# Edits to a minibinder against PTS sugar transporter subunit IIA

The target was PTS sugar transporter subunit IIA from *Enterocloster aldenensis*.

Target sequence: MLGIIATGHGNFATGMVSAVNLLAGGNPCVIPVDFEGTESEETLQRHLREAVDQLADCSSILFLTDILGGSPFKNAAVIKSAMENCSVLYGINLAMLVECVMRAQFPEQYEGNGWEESVRDILKSGMEMAGVF

Starting binder: GLSPEDQALVEEVIKKIRPGSRNQPRRWTNWLEAAMAVTRDVTQAQVDAARDAPIDSDDNLLAAVAALPPEVRAGLRLVARMLKEME

Backbone model:
Amino acid sequence: MLGIIATGHGNFATGMVSAVNLLAGGNPCVIPVDFEGTESEETLQRHLREAVDQLADCSSILFLTDILGGSPFKNAAVIKSAMENCSVLYGINLAMLVECVMRAQFPEQYEGNGWEESVRDILKSGMEMAGVF
Amino acid sequence: GLSPEDQALVEEVIKKIRPGSRNQPRRWTNWLEAAMAVTRDVTQAQVDAARDAPIDSDDNLLAAVAALPPEVRAGLRLVARMLKEME
């Protein structure tokens, strides 16, 4: 089973999950973790660890992070160093999150190497949905 | 020679990488990439150069850590500290 942790500054994560729930339906394997301006990095770390623990039954975890170099990204990379079958995306958009939820919803169609093989396709898909009109 | 901080780093890295295990190259790569994520001083070129070091025993992993540029070791120490704080 594929798990997703969306994390970012302010209400990025809860806002993105709210949007994907409208577009693709709720999914208990998608957990938002916000990093609010008044929170310490230690609080963020605890919330991320709690999200990982909530997804303990998942065979793979994918972190979707707002911006390269931000605290959500840095902490996700550190958690990945201690895990098997974990991937981190940064600079994500809503299209990427929608794709992740669809793949998690139909895991028998994507059960290869968990997120590692799929992550490049998800990135490519999401980047194709971003542009200047 | 390794400082007391770098000796502690080696002990932690050996424990987490588990030299001789099936996934040791992936775990080593993940640690190096995490070091790059947490500090601006570590470059992709430094990670790429370190990735190929022999790490299949405690002695080889110790040698691999000792051979790293100081900024990469500092990044790894920060990774180790952050992991400990999450426990």

Every structure and outcome described here was predicted by computation, and none was measured experimentally.

## Round 1: R26K+N30S

Set against the starting design, the R26K+N30S variant was predicted to bind less well. In the binder's second helix, Arg26 had formed a salt bridge with target Glu116, whereas Lys26 found no lasting partner. Binder Asn30 had rested against target Lys80 and Ser81; the smaller serine stayed against Ser81 and hydrogen-bonded to Lys80. The lost bridge was a plausible cost, but neither edit was tested alone.

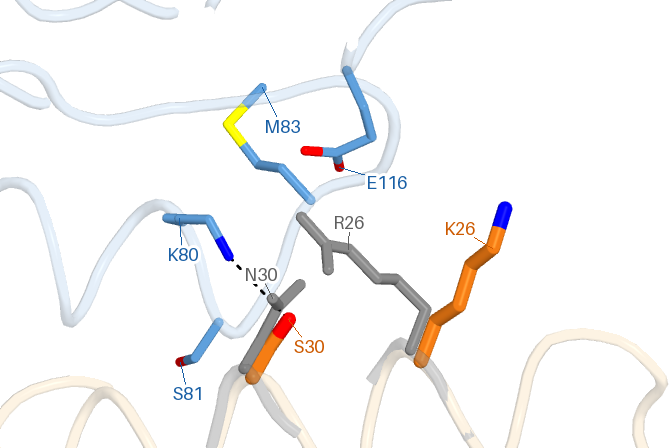
R26K and N30S near target Lys80, Ser81 and Glu116, with old side chains in gray, new ones in orange and target residues in blue. The close-ups each come from a single predicted structure, whose polar contacts are dashed; the text goes by what most predictions agree on, which may be fewer bonds.

## Round 2: N30E

N30E brought a steep decline in predicted affinity from the start. The contacts of binder Asn30 with target Lys80 and Ser81 gave way to a complex that could not be modelled reliably. A carboxylate beside a lysine might have looked attractive, but the cost of stripping its water probably outweighed any charge pairing.

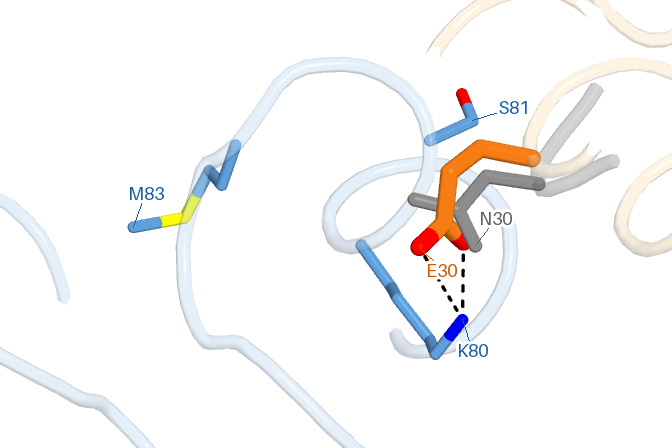
N30E beside target Lys80, Ser81 and Met83.

## Round 3: M82F+M86N

Under M82F+M86N, computed affinity fell sharply. Both methionines, in the binder's fifth helix, had touched target Val78, and Met86 had also reached target Gln45, Asn75 and Ile79. The variant had no dependable binding geometry. A rigid ring at 82 may have fitted poorly, or a short amide at 86 may have left hydrophobic surface uncovered.

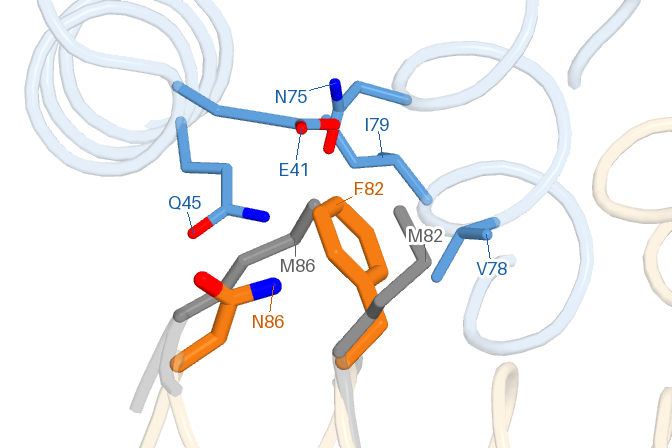
M82F and M86N overlaid on the earlier pose, with target Gln45, Asn75, Val78 and Ile79.

## Round 4: M82R

For M82R, the direction of predicted binding was downward. Binder Arg82 kept the methionine's contact with target Val78 and added a salt bridge to target Glu41, while binder Asn30 gained a hydrogen bond to target Lys80. However, binder Met86 came away from Val78, which suggested that the new polar contacts did not repay the disturbed hydrophobic packing.

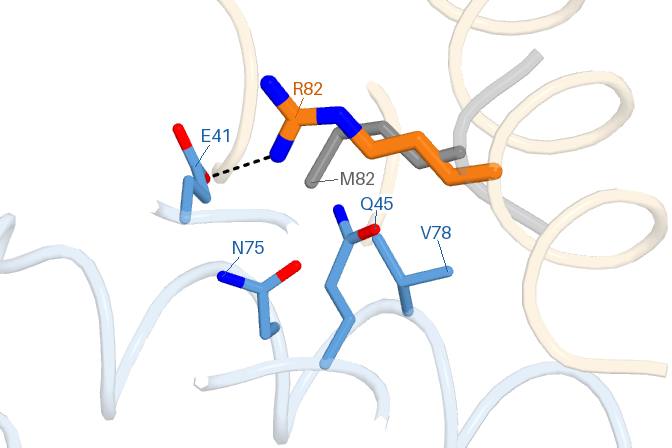
M82R with target Glu41, Gln45, Asn75 and Val78.

## Round 5: A34L+L83Y

Here A34L+L83Y greatly lowered modelled binding. Ala34, in the binder's second helix, had only grazed target Ala77, Val78 and Ser81, while Leu83 in the fifth lay against Val78. The variant could not be placed with confidence. Both edits added bulk, so crowding was a reasonable explanation, although either could have been responsible.

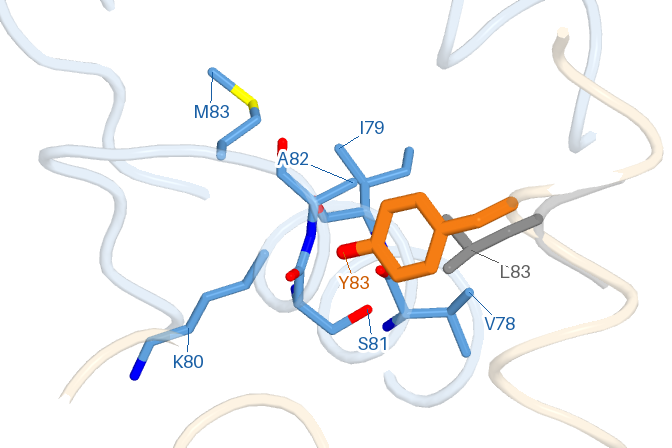
L83Y overlaid on the earlier pose, with target Val78, Ser81 and Ala82.

## Round 6: L83K

Compared with the start, still the best design so far, L83K was predicted to bind far more weakly. Binder Leu83 had offered target Val78 a purely hydrocarbon surface, and with lysine there no convincing complex emerged. The likely difficulty was burying a charged amine against a nonpolar patch.

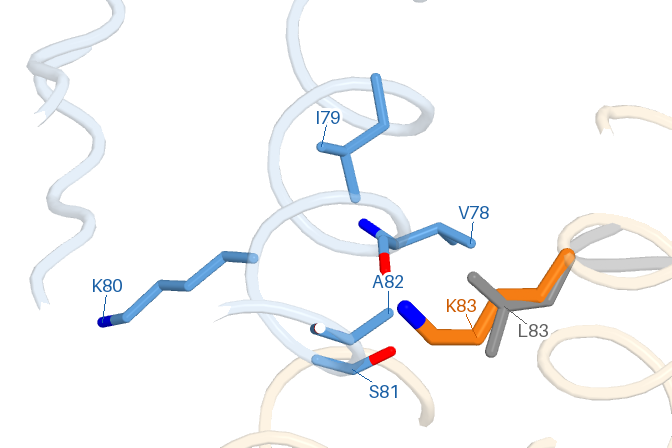
L83K superimposed on the earlier pose, with target Val78, Ile79 and Ala82.

## Round 7: N23H

N23H gave a decline in expected affinity. From a binder loop, Asn23 had both touched target Glu84 and hydrogen-bonded to it. Histidine kept the touch but lost the bond, perhaps because its ring could not present a donor where the amide had.

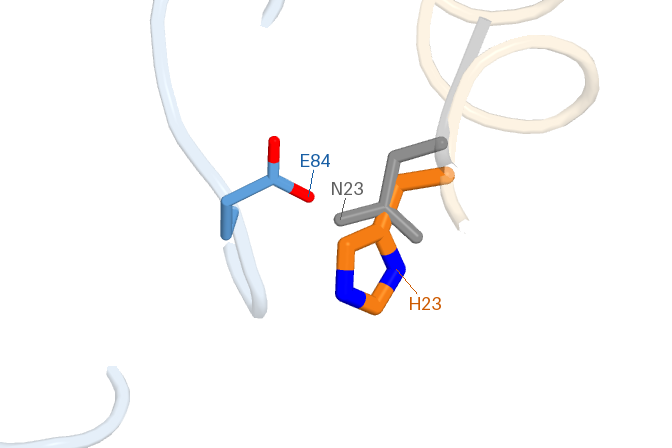
N23H next to target Glu84.

## Round 8: A34R+E85V

With A34R+E85V, predicted affinity dropped a long way. Binder Ala34 had sat just within reach of target Ala77, Val78 and Ser81, and Glu85, in the binder's fifth helix, had brushed target Gln45. No trustworthy arrangement was found for the variant. As in round 5, a large residue at 34 may have lacked room, but again a second edit clouded the interpretation.

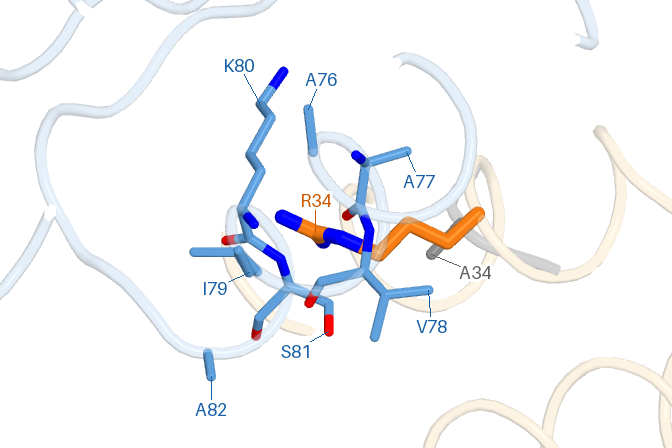
A34R overlaid on the earlier pose, with target Ala77, Val78 and Ser81.

## Round 9: N23S+N30S

For N23S+N30S, computed binding went down. Binder Ser23 preserved the hydrogen bond to target Glu84 without the asparagine's packing, and binder Ser30 touched target Ser81 but no longer Lys80. Binder Arg26 also switched its salt bridge from target Glu116 to Glu84. The shorter side chains probably covered the target less well, though their effects could not be separated.

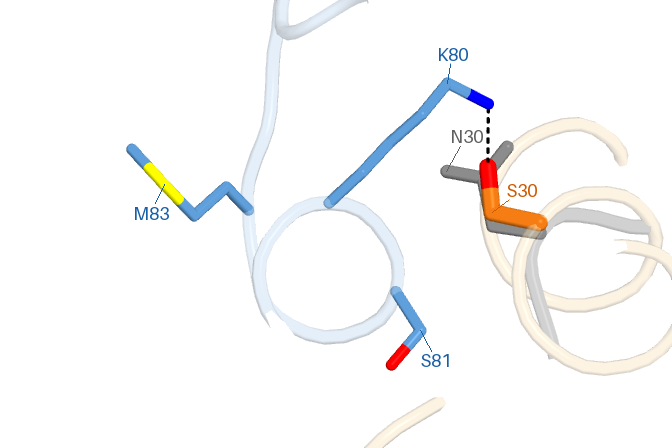
N30S with target Lys80, Ser81 and Met83.

## Round 10: L83I

L83I lowered predicted binding severely. Where binder Leu83 had met target Val78, its isomer left the complex without a reliable geometry. Isoleucine is similarly hydrophobic but branches closer to the backbone, so this position appeared to demand a particular shape as well as a nonpolar surface.

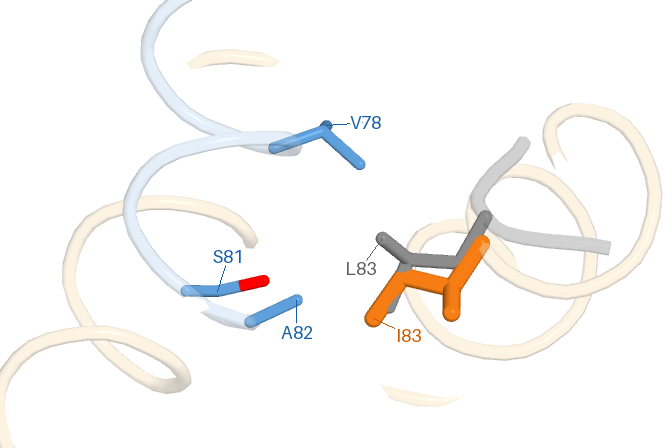
L83I facing target Val78, Ser81 and Ala82.

## Round 11: M86R

Against the still unchanged starting design, M86R was far inferior in modelled binding. Binder Met86 had stretched across target Gln45, Asn75, Val78 and Ile79, whereas the arginine variant was too uncertain to assign contacts. Arginine had the length, but its charged end presumably suited this partly hydrophobic surface poorly. That agreed with round 3, which had also put a polar residue here.

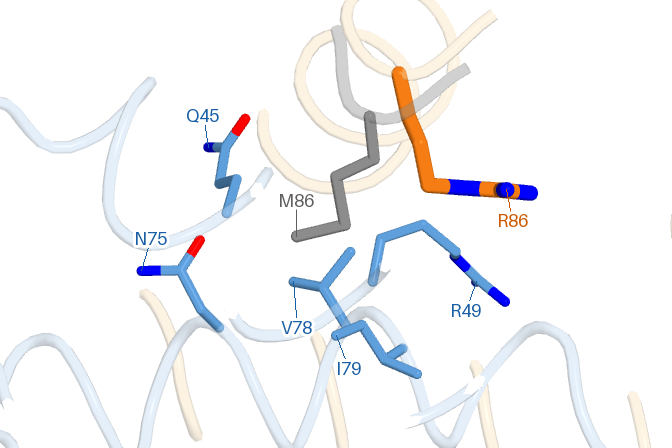
M86R among target Gln45, Arg49, Asn75, Val78 and Ile79.

## Round 12: V13L

V13L brought an improvement in predicted affinity and became the best design so far. Neither valine nor leucine at this position in the binder's first helix made a persistent contact with the target. Elsewhere, binder Arg26 gained a salt bridge to target Glu84, and binder Asn30 lost its packing against target Ser81. The larger side chain may have adjusted the binder's own packing and acted indirectly.

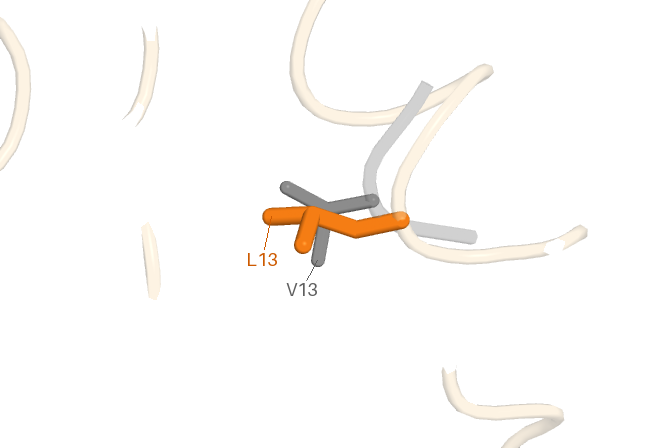
V13L, with no target residue close enough to draw.

## Round 13: K16Y

Under K16Y, expected affinity rose above that of the V13L design, and the edit was kept. Lys16, also in the binder's first helix, had no stable partner on the target, but Tyr16 lay against target Ala82. The broad aromatic ring probably extended the nonpolar interface over the alanine's methyl group.

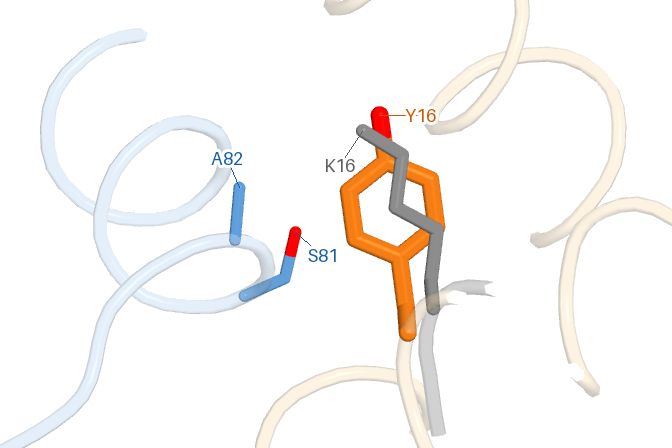
K16Y beside target Ser81 and Ala82.

## Round 14: Q24A+L78E

For Q24A+L78E, added to V13L+K16Y, the direction of predicted binding was upward, and both edits were carried forward. Binder positions 24 and 78, in the second and fifth helices, made no lasting target contact before or after, so the contacts did not explain the gain. Alanine favors helices and glutamate suits exposed surfaces, but any such benefit was conjecture, and neither edit could be credited alone.

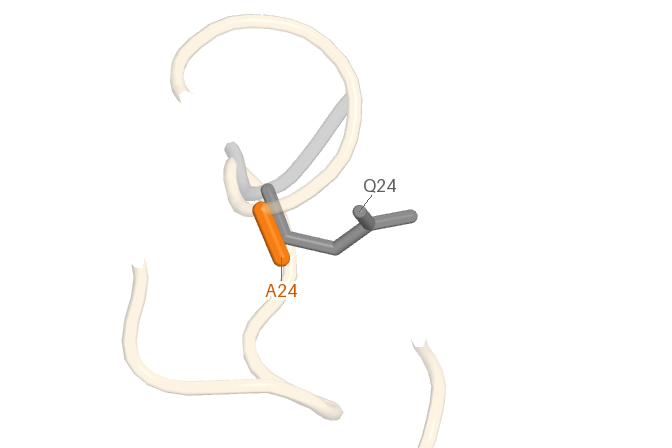
Q24A, with no target residue within drawing range.

## Round 15: L83E

Here L83E sharply lowered computed binding. In the best design so far, binder Leu83 touched target Val78 and Ala82. Glutamate kept Val78 and hydrogen-bonded to target Ser81, but both it and binder Tyr16 lost Ala82. A new hydrogen bond from binder Asn30 to target Lys80 did not rescue the variant. Lost packing and a partly buried charge were the likely costs, consistent with the apparent preference for leucine.

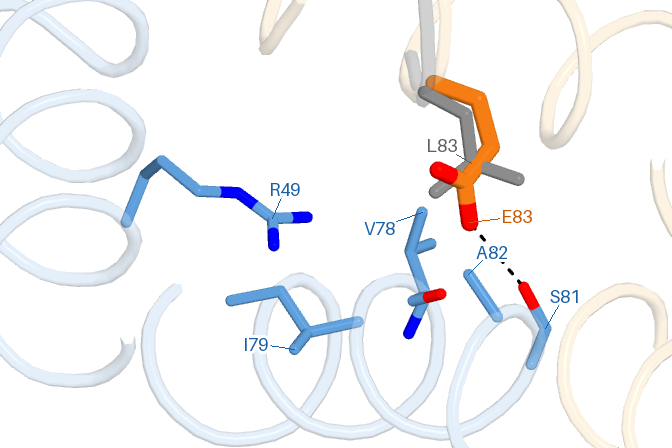
L83E with target Val78, Ser81 and Ala82.

## Round 16: E85Q

Set against the best design so far, E85Q was about the same in predicted binding and was not kept. Binder Glu85 had lain near the like charge of target Glu42, and glutamine replaced that pairing with a hydrogen bond. The change looked favorable, but water may already have screened the repulsion and competed for the new bond.

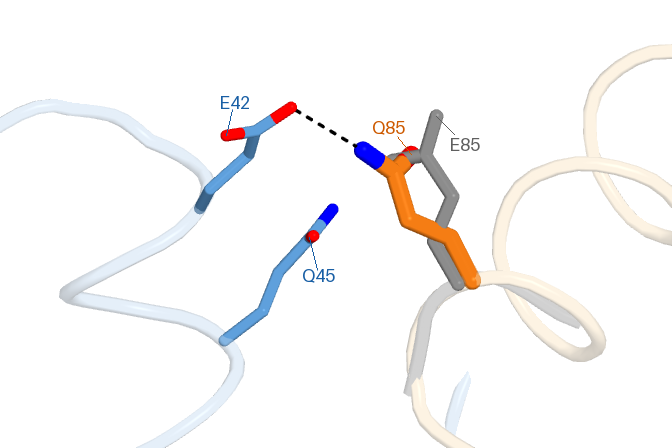
E85Q near target Glu42 and Gln45.

## Round 17: E87Q

E87Q produced no real departure in expected affinity and was also left out. Neither glutamate nor glutamine at the binder's C-terminus, in a loop, engaged the target steadily, so removing the side-chain charge probably mattered little to the interface.

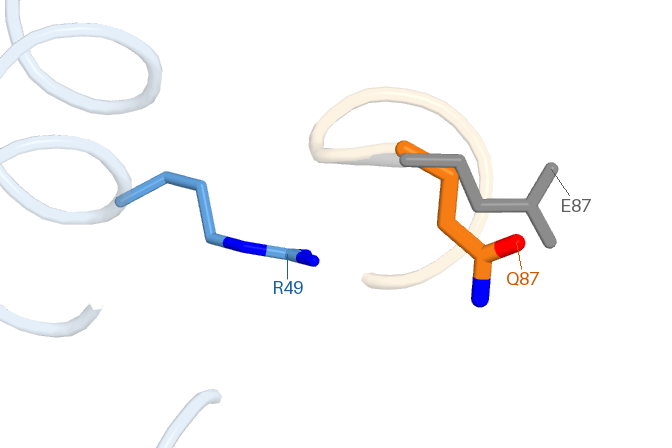
E87Q with target Arg49.

## The resulting design

The best design overall came from round 14 and carried V13L+K16Y+Q24A+L78E. It was predicted to bind far better than the start, with a confidently modelled interface.

Final sequence: GLSPEDQALVEELIKYIRPGSRNAPRRWTNWLEAAMAVTRDVTQAQVDAARDAPIDSDDNLLAAVAALPPEVRAGLREVARMLKEME

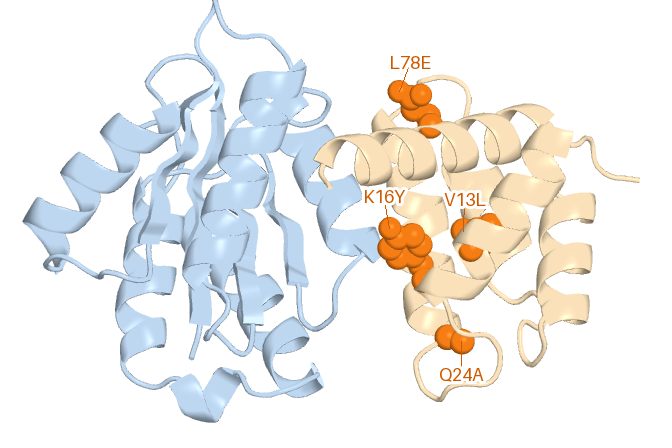
The whole final complex, with the target in pale blue, the binder in pale orange and side chains that differ from the start as orange spheres.

## What this target wants from a binder

The predictions favored close nonpolar coverage of the target helix running from Phe73 to Ala82. Binder Val79, Met82 and Leu83 gathered around target Val78, while binder Met86 covered target Gln45, Asn75 and Ile79. Leucine at 83 and methionine at 82 and 86 outranked every replacement tried. An aromatic side chain at binder position 16 joined Leu83 on target Ala82, and the small binder Ala37 met target Phe73.

Polar contacts complemented this patch. Binder Trp31 lay against target Ser81 and hydrogen-bonded to its backbone, the neutral binder Asn30 rested on target Lys80, and binder Arg18 and Arg27 formed salt bridges with target Glu84. Earlier comparisons also supported keeping binder Asn23 and, less directly, Arg26, although neither was among the final contacts. Away from the interface, the predictions favored binder Leu13 and the combination of Ala24 and Glu78.

They disfavored charge at binder positions 30, 82, 83 and 86, altered branching at 83, and possibly bulk at 34. An extra hydrogen bond or salt bridge did not improve predicted binding when hydrophobic packing was lost along with it.